Client: My target is a Rieske domain-containing protein from Mycobacteriaceae, possibly just one domain of it. The site spreads over strands and loops, mixing aromatic rings with acidic groups and several arginines. How can a helical minibinder cover the rings while accommodating both kinds of charge?

The target: MTGAGPTGPWIEDCVVERISFRDGLVLSLDGYNELVISVPIRLHLPPTGRHAAETVVIDPRAAAPVQRALFDFAGTRCTGFFFDDDGELRLELATGHRIDVSPGPAPAWELYCKYHGYAACLRRGRVRVVRHDFDEDPADPAGPETPGAGPGG

The starting binder: NKFKEWYKRLEKVEKAFPAEDRKDAEEFFRDVRANLEAAEKNGSNEKLFLAYKKAARFSLQLEDDAEDGDDEDSSPVQRLLADLVHLLFSYPR

Computed backbone of the complex, before any changes:
Amino acid sequence: MTGAGPTGPWIEDCVVERISFRDGLVLSLDGYNELVISVPIRLHLPPTGRHAAETVVIDPRAAAPVQRALFDFAGTRCTGFFFDDDGELRLELATGHRIDVSPGPAPAWELYCKYHGYAACLRRGRVRVVRHDFDEDPADPAGPETPGAGPGG
Amino acid sequence: NKFKEWYKRLEKVEKAFPAEDRKDAEEFFRDVRANLEAAEKNGSNEKLFLAYKKAARFSLQLEDDAEDGDDEDSSPVQRLLADLVHLLFSYPR
């Protein structure tokens, strides 16, 4: 399909504005987006100089010094974002870091995007996705109204 | 104005809510209404996003608790809540 609007899915190309730990790992992203992760994550560290790439597990409920790598995310752009019907989620950052989240018996993640919709990985990997239709790019609605859409009433 | 419609819809959801669950829902209605009122007073997209997020999260919790395998047969409360979420979502600011 020829892509005329290459906006990445969900939070791809968004900038992480804030990272906080409130009943989980919370990423606040520009454009009114929020990703909440409630289970341990796998953080893939890119290789640096003479150090090979490595993977660390971070439990957002048990903050520890190992979480220092997370501070590198503030101010960075998401270069890739994906989740599937099984509840696996992947977030890639411009720094080369990658976060992987896997489903389990408890809810694993929630995604809230004011202009795209919301999604969640509920209990036992049950994925729910709700997309909201929108006439125009909500960040810049200066374009003409969509003539074919007509009023809903 | 849009806020009047949103308050009406919120009240409609509240009135449709089962009495046995109403105590658990009181915080939700209070928080959503407070965020909408702040958004109206201050023109705050942040408060509007918080109201949207709270409503969406509550809708997900109701769906998860129902253990419903049907894609289509939502309770009346779930349908009204989904309508409210859609209206909050369509505020373009």

Consultant: Every structure and binding change here is a computational prediction, not an observation. Y32, N33, E34 and residues numbered above 100 belong to the target; the others I mention are the binder's.

Initially, helix 3 lays F49, Y52, A56 and L60 across a tyrosine-rich surface, while K53, R57, E63 and D64 form salt bridges with E34, E110, R128 and R123, respectively. Helix 4 adds V85 and F89. This design is the current lead until a mutant improves on it.

Client: Does L48V+F89L make it a weaker binder?

Consultant: Not weaker, just about equivalent in the prediction. V48 loses a faint contact with K114. F89 spans K114 through G117 plus H132 and F134, whereas leucine reaches only K114 and H132. Elsewhere, D68 gains a salt bridge to R124. The large ring seems dispensable.

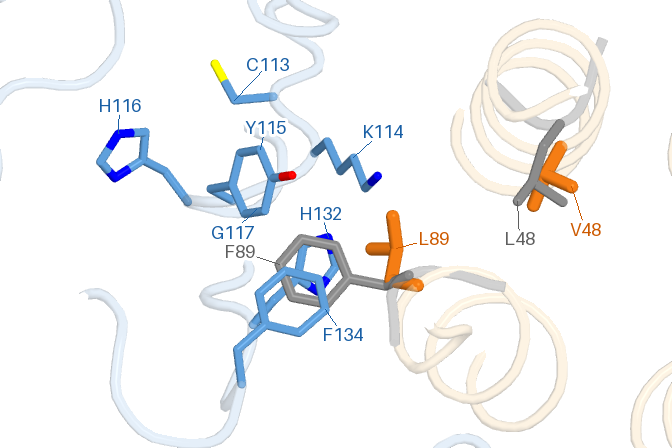
L48V+F89L near target K114, H132 and F134, with old side chains gray, new ones orange and target residues blue. Here and below, any dashes link polar atoms that lie close in one sampled model; the discussion ignores those that don't recur across predictions.

Client: How does F49M+D64Y compare with the current lead?

Consultant: It probably underperforms by a wide margin. F49 rests against Y32, N33, E34, Y112 and K114; methionine keeps only Y32. Tyrosine at 64 gives up the salt bridge and backbone hydrogen bond to R123, and the binder shifts. Either loss could be responsible.

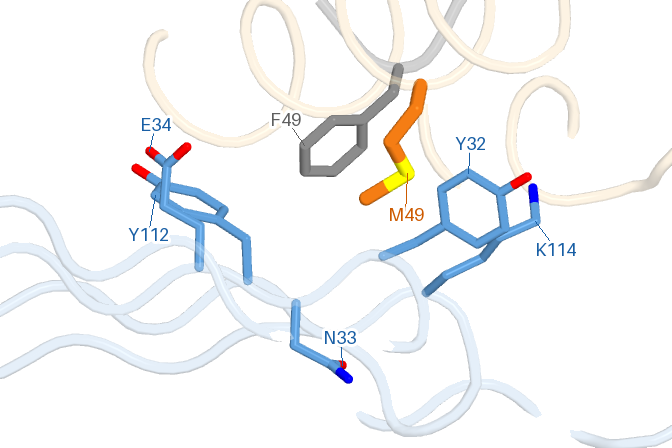
F49M with target Y32, N33, E34, Y112 and K114.

Client: Would binding be better or worse after N45D+E63Q+D64N?

Consultant: Neither; it is predicted to be similar. D45 still touches Y32. The amides at 63 and 64 replace salt bridges with hydrogen bonds to the same arginines, while D68 pairs with R123 and R126. Those new interactions may compensate for the neutralized acids.

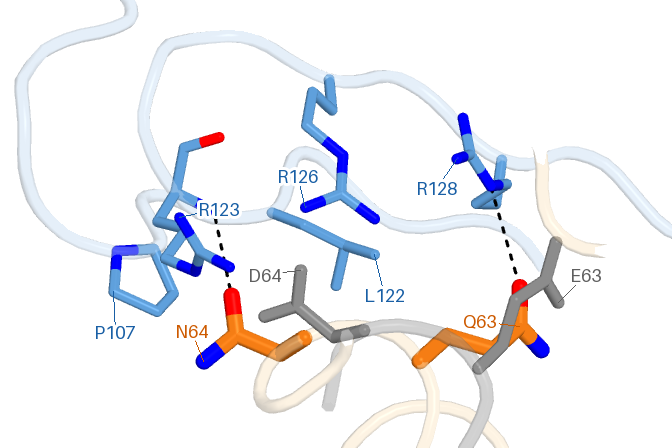
E63Q+D64N with target L122, R123, R126 and R128.

Client: Is N45A+E63V+F89L a weaker binder?

Consultant: It is expected to be roughly equivalent. A45 retains Y32, V63 exchanges the R128 salt bridge for a backbone hydrogen bond to R126, and L89 covers less than the ring does. The binder repositions, bringing Q78 and L81 to Y118, which may offset the losses.

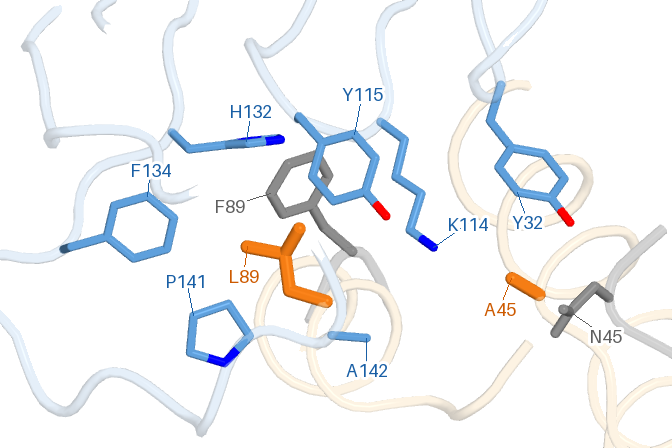
N45A+F89L near target Y32, K114, Y115 and F134, with the old binder overlaid on the new pose.

Client: How do you rate A56S+R93H?

Consultant: It probably underperforms the current lead. H93 gains a hydrogen bond to Y115, and S56 touches Y112 and Y118 just as alanine does, so the contacts alone don't explain the drop. A hydroxyl may be costly to bury against those rings.

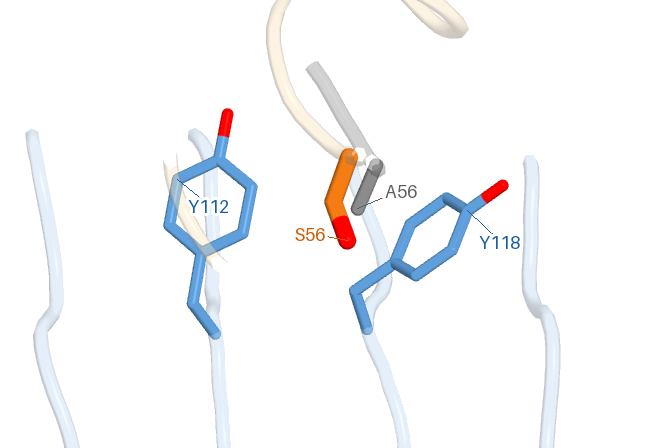
A56S with target Y112 and Y118.

Client: Better or worse with A56I+E63K?

Consultant: Much worse, the model suggests. Isoleucine meets the same tyrosines, but R57, L60 and D64 each lose packing, as though its bulk props the helix away. K63 also replaces an attraction to R128 with a like charge. The two effects aren't separable here.

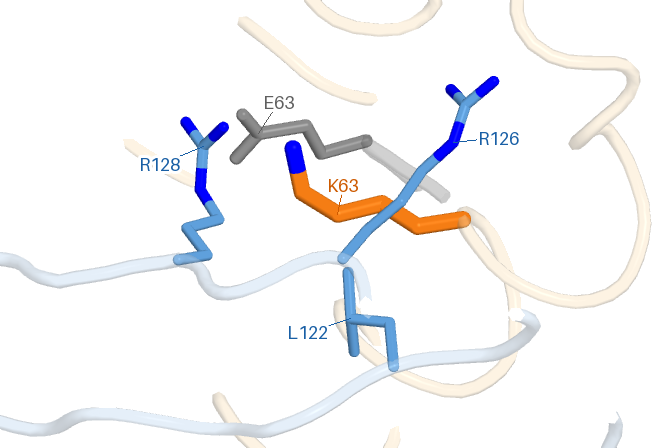
E63K with target L122, R126 and R128.

Client: Does E67L+R93Q weaken binding?

Consultant: No, predicted binding is about the same. Position 67 moves from grazing R123 to leaning on R126, Q93 only brushes Y115, and D68 gains a salt bridge to R123. These look like adjustments at the margins.

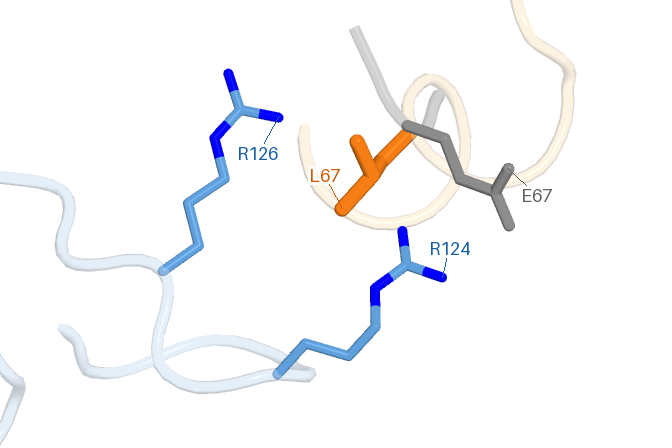
E67L with target R124 and R126, the old binder overlaid on the new pose.

Client: Where does E63A+R79E stand against the current lead?

Consultant: It probably outperforms it, and becomes the current lead. A63 gives up the R128 salt bridge but still touches that arginine, and its backbone hydrogen-bonds to R126. E67 now forms a salt bridge with R126, so a smaller residue may let the helix settle differently. Position 79 has no lasting contact either way, although added negative charge could help from a distance.

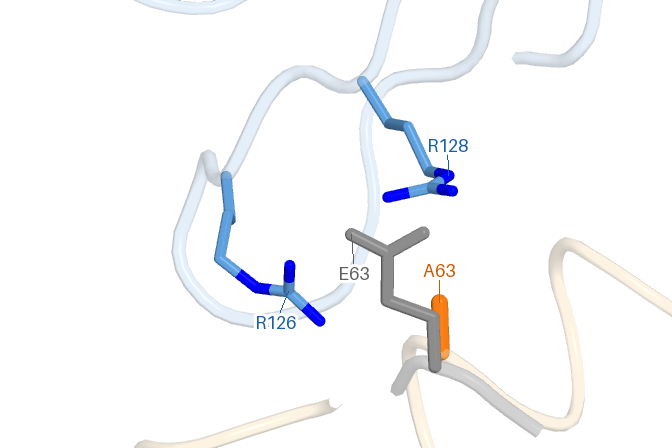
E63A with target R126 and R128.

Client: Would K53Q+S59P bind better or worse?

Consultant: Far worse, by prediction, and the binder cannot be placed reliably. Glutamine removes the charge that pairs K53 with E34. S59 scarcely reaches Y118, but proline there would interrupt backbone hydrogen bonding within the main binding helix. Both explanations are plausible.

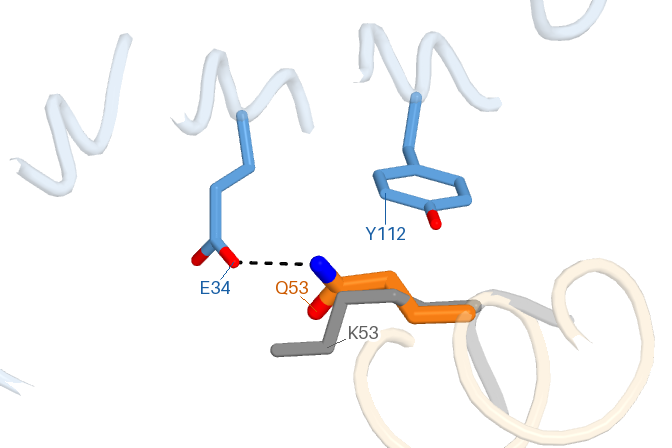
K53Q with target E34 and Y112.

Client: Is F49L+A82S a weaker binder?

Consultant: Yes, it is predicted to be much weaker. Leucine keeps Y32 and K114 but loses N33, E34 and Y112, and R57 also comes away from Y112. Position 82 stays clear of the target, so the missing ring is the more visible suspect.

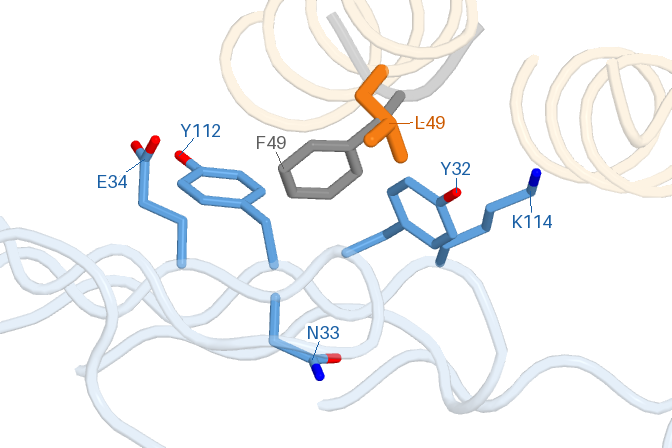
F49L with target Y32, N33, E34, Y112 and K114.

Client: How does F49V+A63W measure up?

Consultant: It probably matches the current lead. Valine loses the same contacts as leucine, but W63 spreads over L122, R126 and R128, and L81, V85 and L88 gain contacts from helix 4. I infer that packing elsewhere can make up for losing F49.

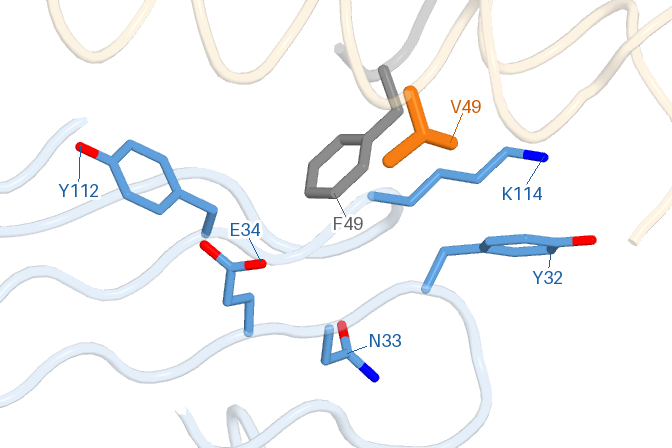
F49V with target Y32, N33, E34, Y112 and K114.

Client: Better or worse after F89A+R93V?

Consultant: Better, according to the model, so this becomes the current lead. F89 lies against C113, K114, Y118 and H132; A89 touches H132 and F134 and hydrogen-bonds to K114 through its backbone. L48 now reaches K114, and Y52 bonds to the C113 backbone. Removing the ring may allow a closer approach, though R93V, without a stable contact itself, could contribute.

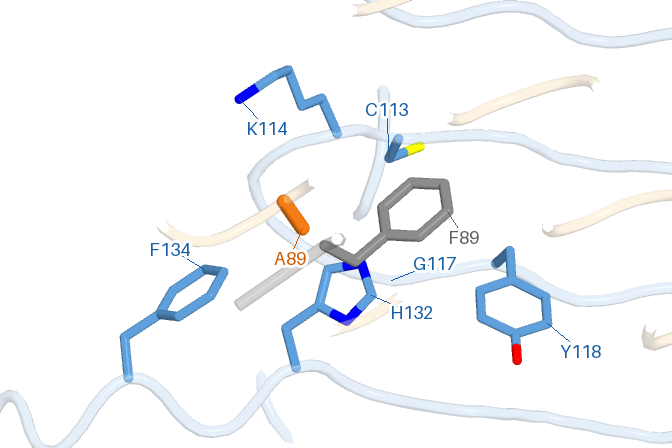
F89A with target C113, K114, Y118, H132 and F134.

Client: Does Y52N+E67D make the binder weaker?

Consultant: Yes, weaker in the prediction. Y52 hydrogen-bonds to H132 and the backbones of C113 and G117, while asparagine merely grazes K114. D67 loses the R126 salt bridge, and L48 and F49 shed contacts too. Both replacements appear too short to reach the original partners.

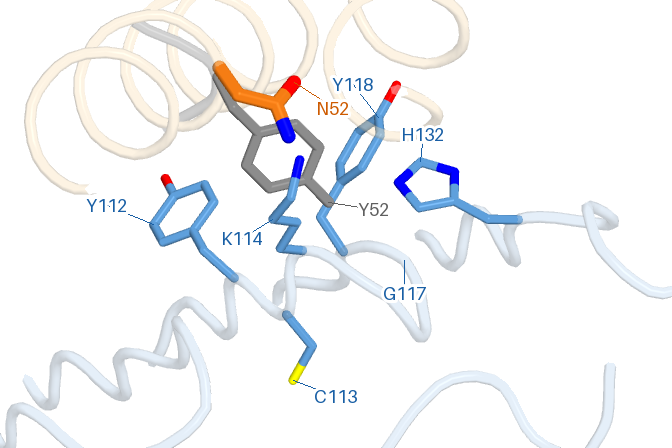
Y52N with target C113, K114, G117 and H132.

Client: How does N45P+L48A compare?

Consultant: It probably falls short of the current lead. P45 still touches Y32, but A48 no longer reaches K114, and new contacts from V93 to both residues evidently don't compensate. Lost packing or proline's backbone constraint could be the cause.

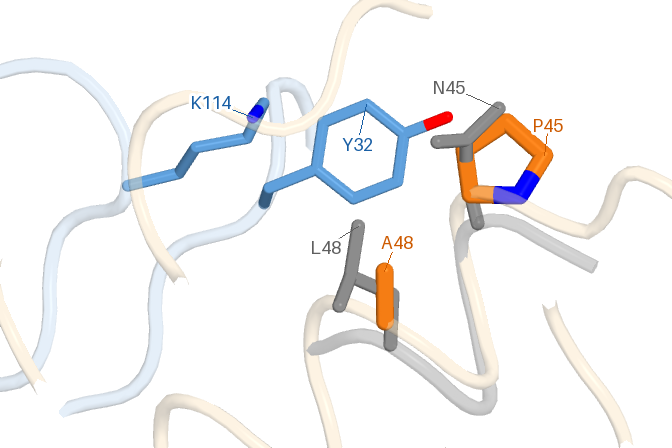
N45P+L48A with target Y32 and K114.

Client: Would K12E+D68E+S90Q be better or worse?

Consultant: Better, as modelled, and it takes over as the current lead. The longer E68 lies along R123 and moves its salt bridge from there to R124, although D64 loses its backbone hydrogen bond to R123. Q90 touches F134, as serine does. E12 is off the interface but makes the binder more negative, which may suit the arginines. No substitution can take sole credit.

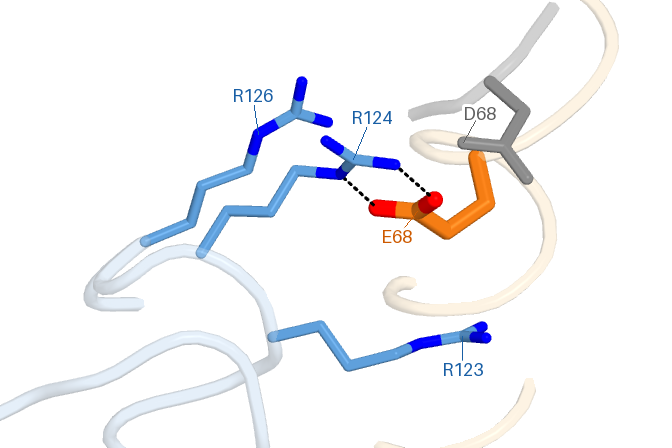
D68E with target R123, R124 and R126.

Client: Is A63K+Y91R a weaker binder?

Consultant: Not weaker; it is computed to be about equivalent. K63 puts a positive charge beside R128, L60 loses that arginine, and R91 drops the backbone hydrogen bond to K114. The contacts don't explain this tolerance, but it points toward A56I as the larger problem in A56I+E63K.

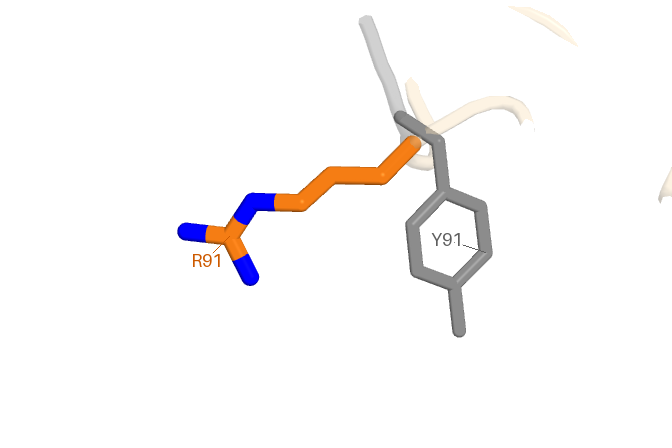
Y91R, with no target residue near enough to be drawn.

Client: How do you assess E46G+F49L+L88F?

Consultant: It probably underperforms the current lead badly. L49 again loses N33, E34 and Y112, F88 forfeits the backbone hydrogen bond to K114, and N45 and L48 come off the target despite gains elsewhere. G46 removes only a faint Y32 contact, but glycine may also loosen the helix.

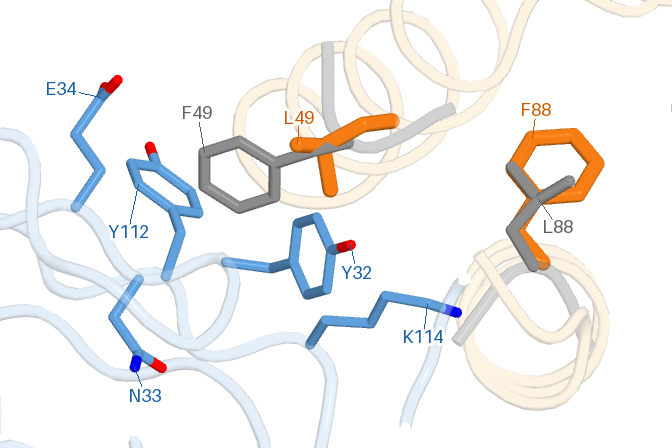
F49L+L88F with target Y32, N33, E34, Y112 and K114.

Client: Better or worse with N45Y+D64E?

Consultant: Much worse, the prediction says. Y45 still meets Y32, and E64 keeps the R123 salt bridge while bonding to its backbone. Yet L48 loses K114, F49 loses Y112, and D65 loses its salt bridge to R123. Either larger side chain may disturb how the helix sits.

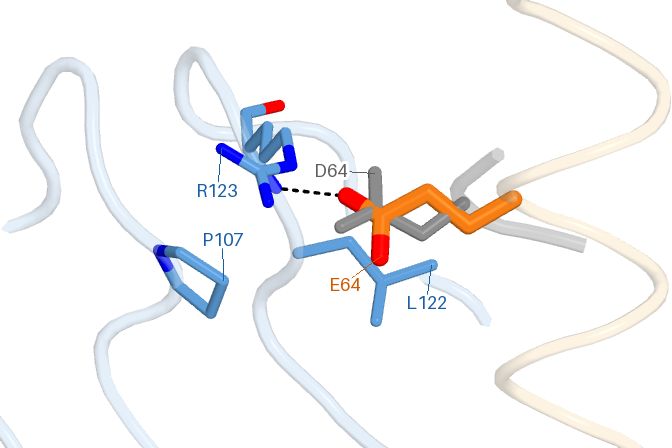
D64E with target P107, L122 and R123.

Client: Which design comes out best overall?

Consultant: The one carrying E63A+R79E, F89A+R93V and K12E+D68E+S90Q. It is predicted to bind far better than the start, with a confidently modelled interface.

Its sequence: NKFKEWYKRLEEVEKAFPAEDRKDAEEFFRDVRANLEAAEKNGSNEKLFLAYKKAARFSLQLADDAEEGDDEDSSPVQELLADLVHLLAQYPV

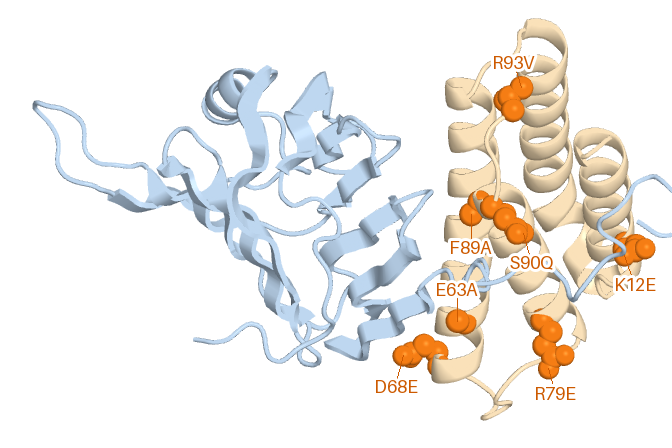
The final complex, with the target pale blue, the binder pale orange and side chains that differ from the start as orange spheres.

Client: So what does this target want from a binder?

Consultant: The predictions favor a closely seated helix 3, though substitutions come in groups and each assignment is an inference. That means phenylalanine at 49 against Y32 and Y112, tyrosine at 52 reaching H132 and the nearby backbone, a small nonpolar residue at 56, and leucine at 60 over Y112 and Y118.

They favor matching charge locally: K53 and R57 face E34 and E110, while acids at 64, 65, 67 and 68 face R123, R124 and R126. Position 63 is permissive and does well as alanine. On helix 4, V85 covers Y118, and alanine at 89 accompanies backbone hydrogen bonds to K114.

They argue against proline or glycine in helix 3, serine or isoleucine at 56, enlarging 64, and shrinking 52, or giving up the ring at 49 without compensating contacts elsewhere.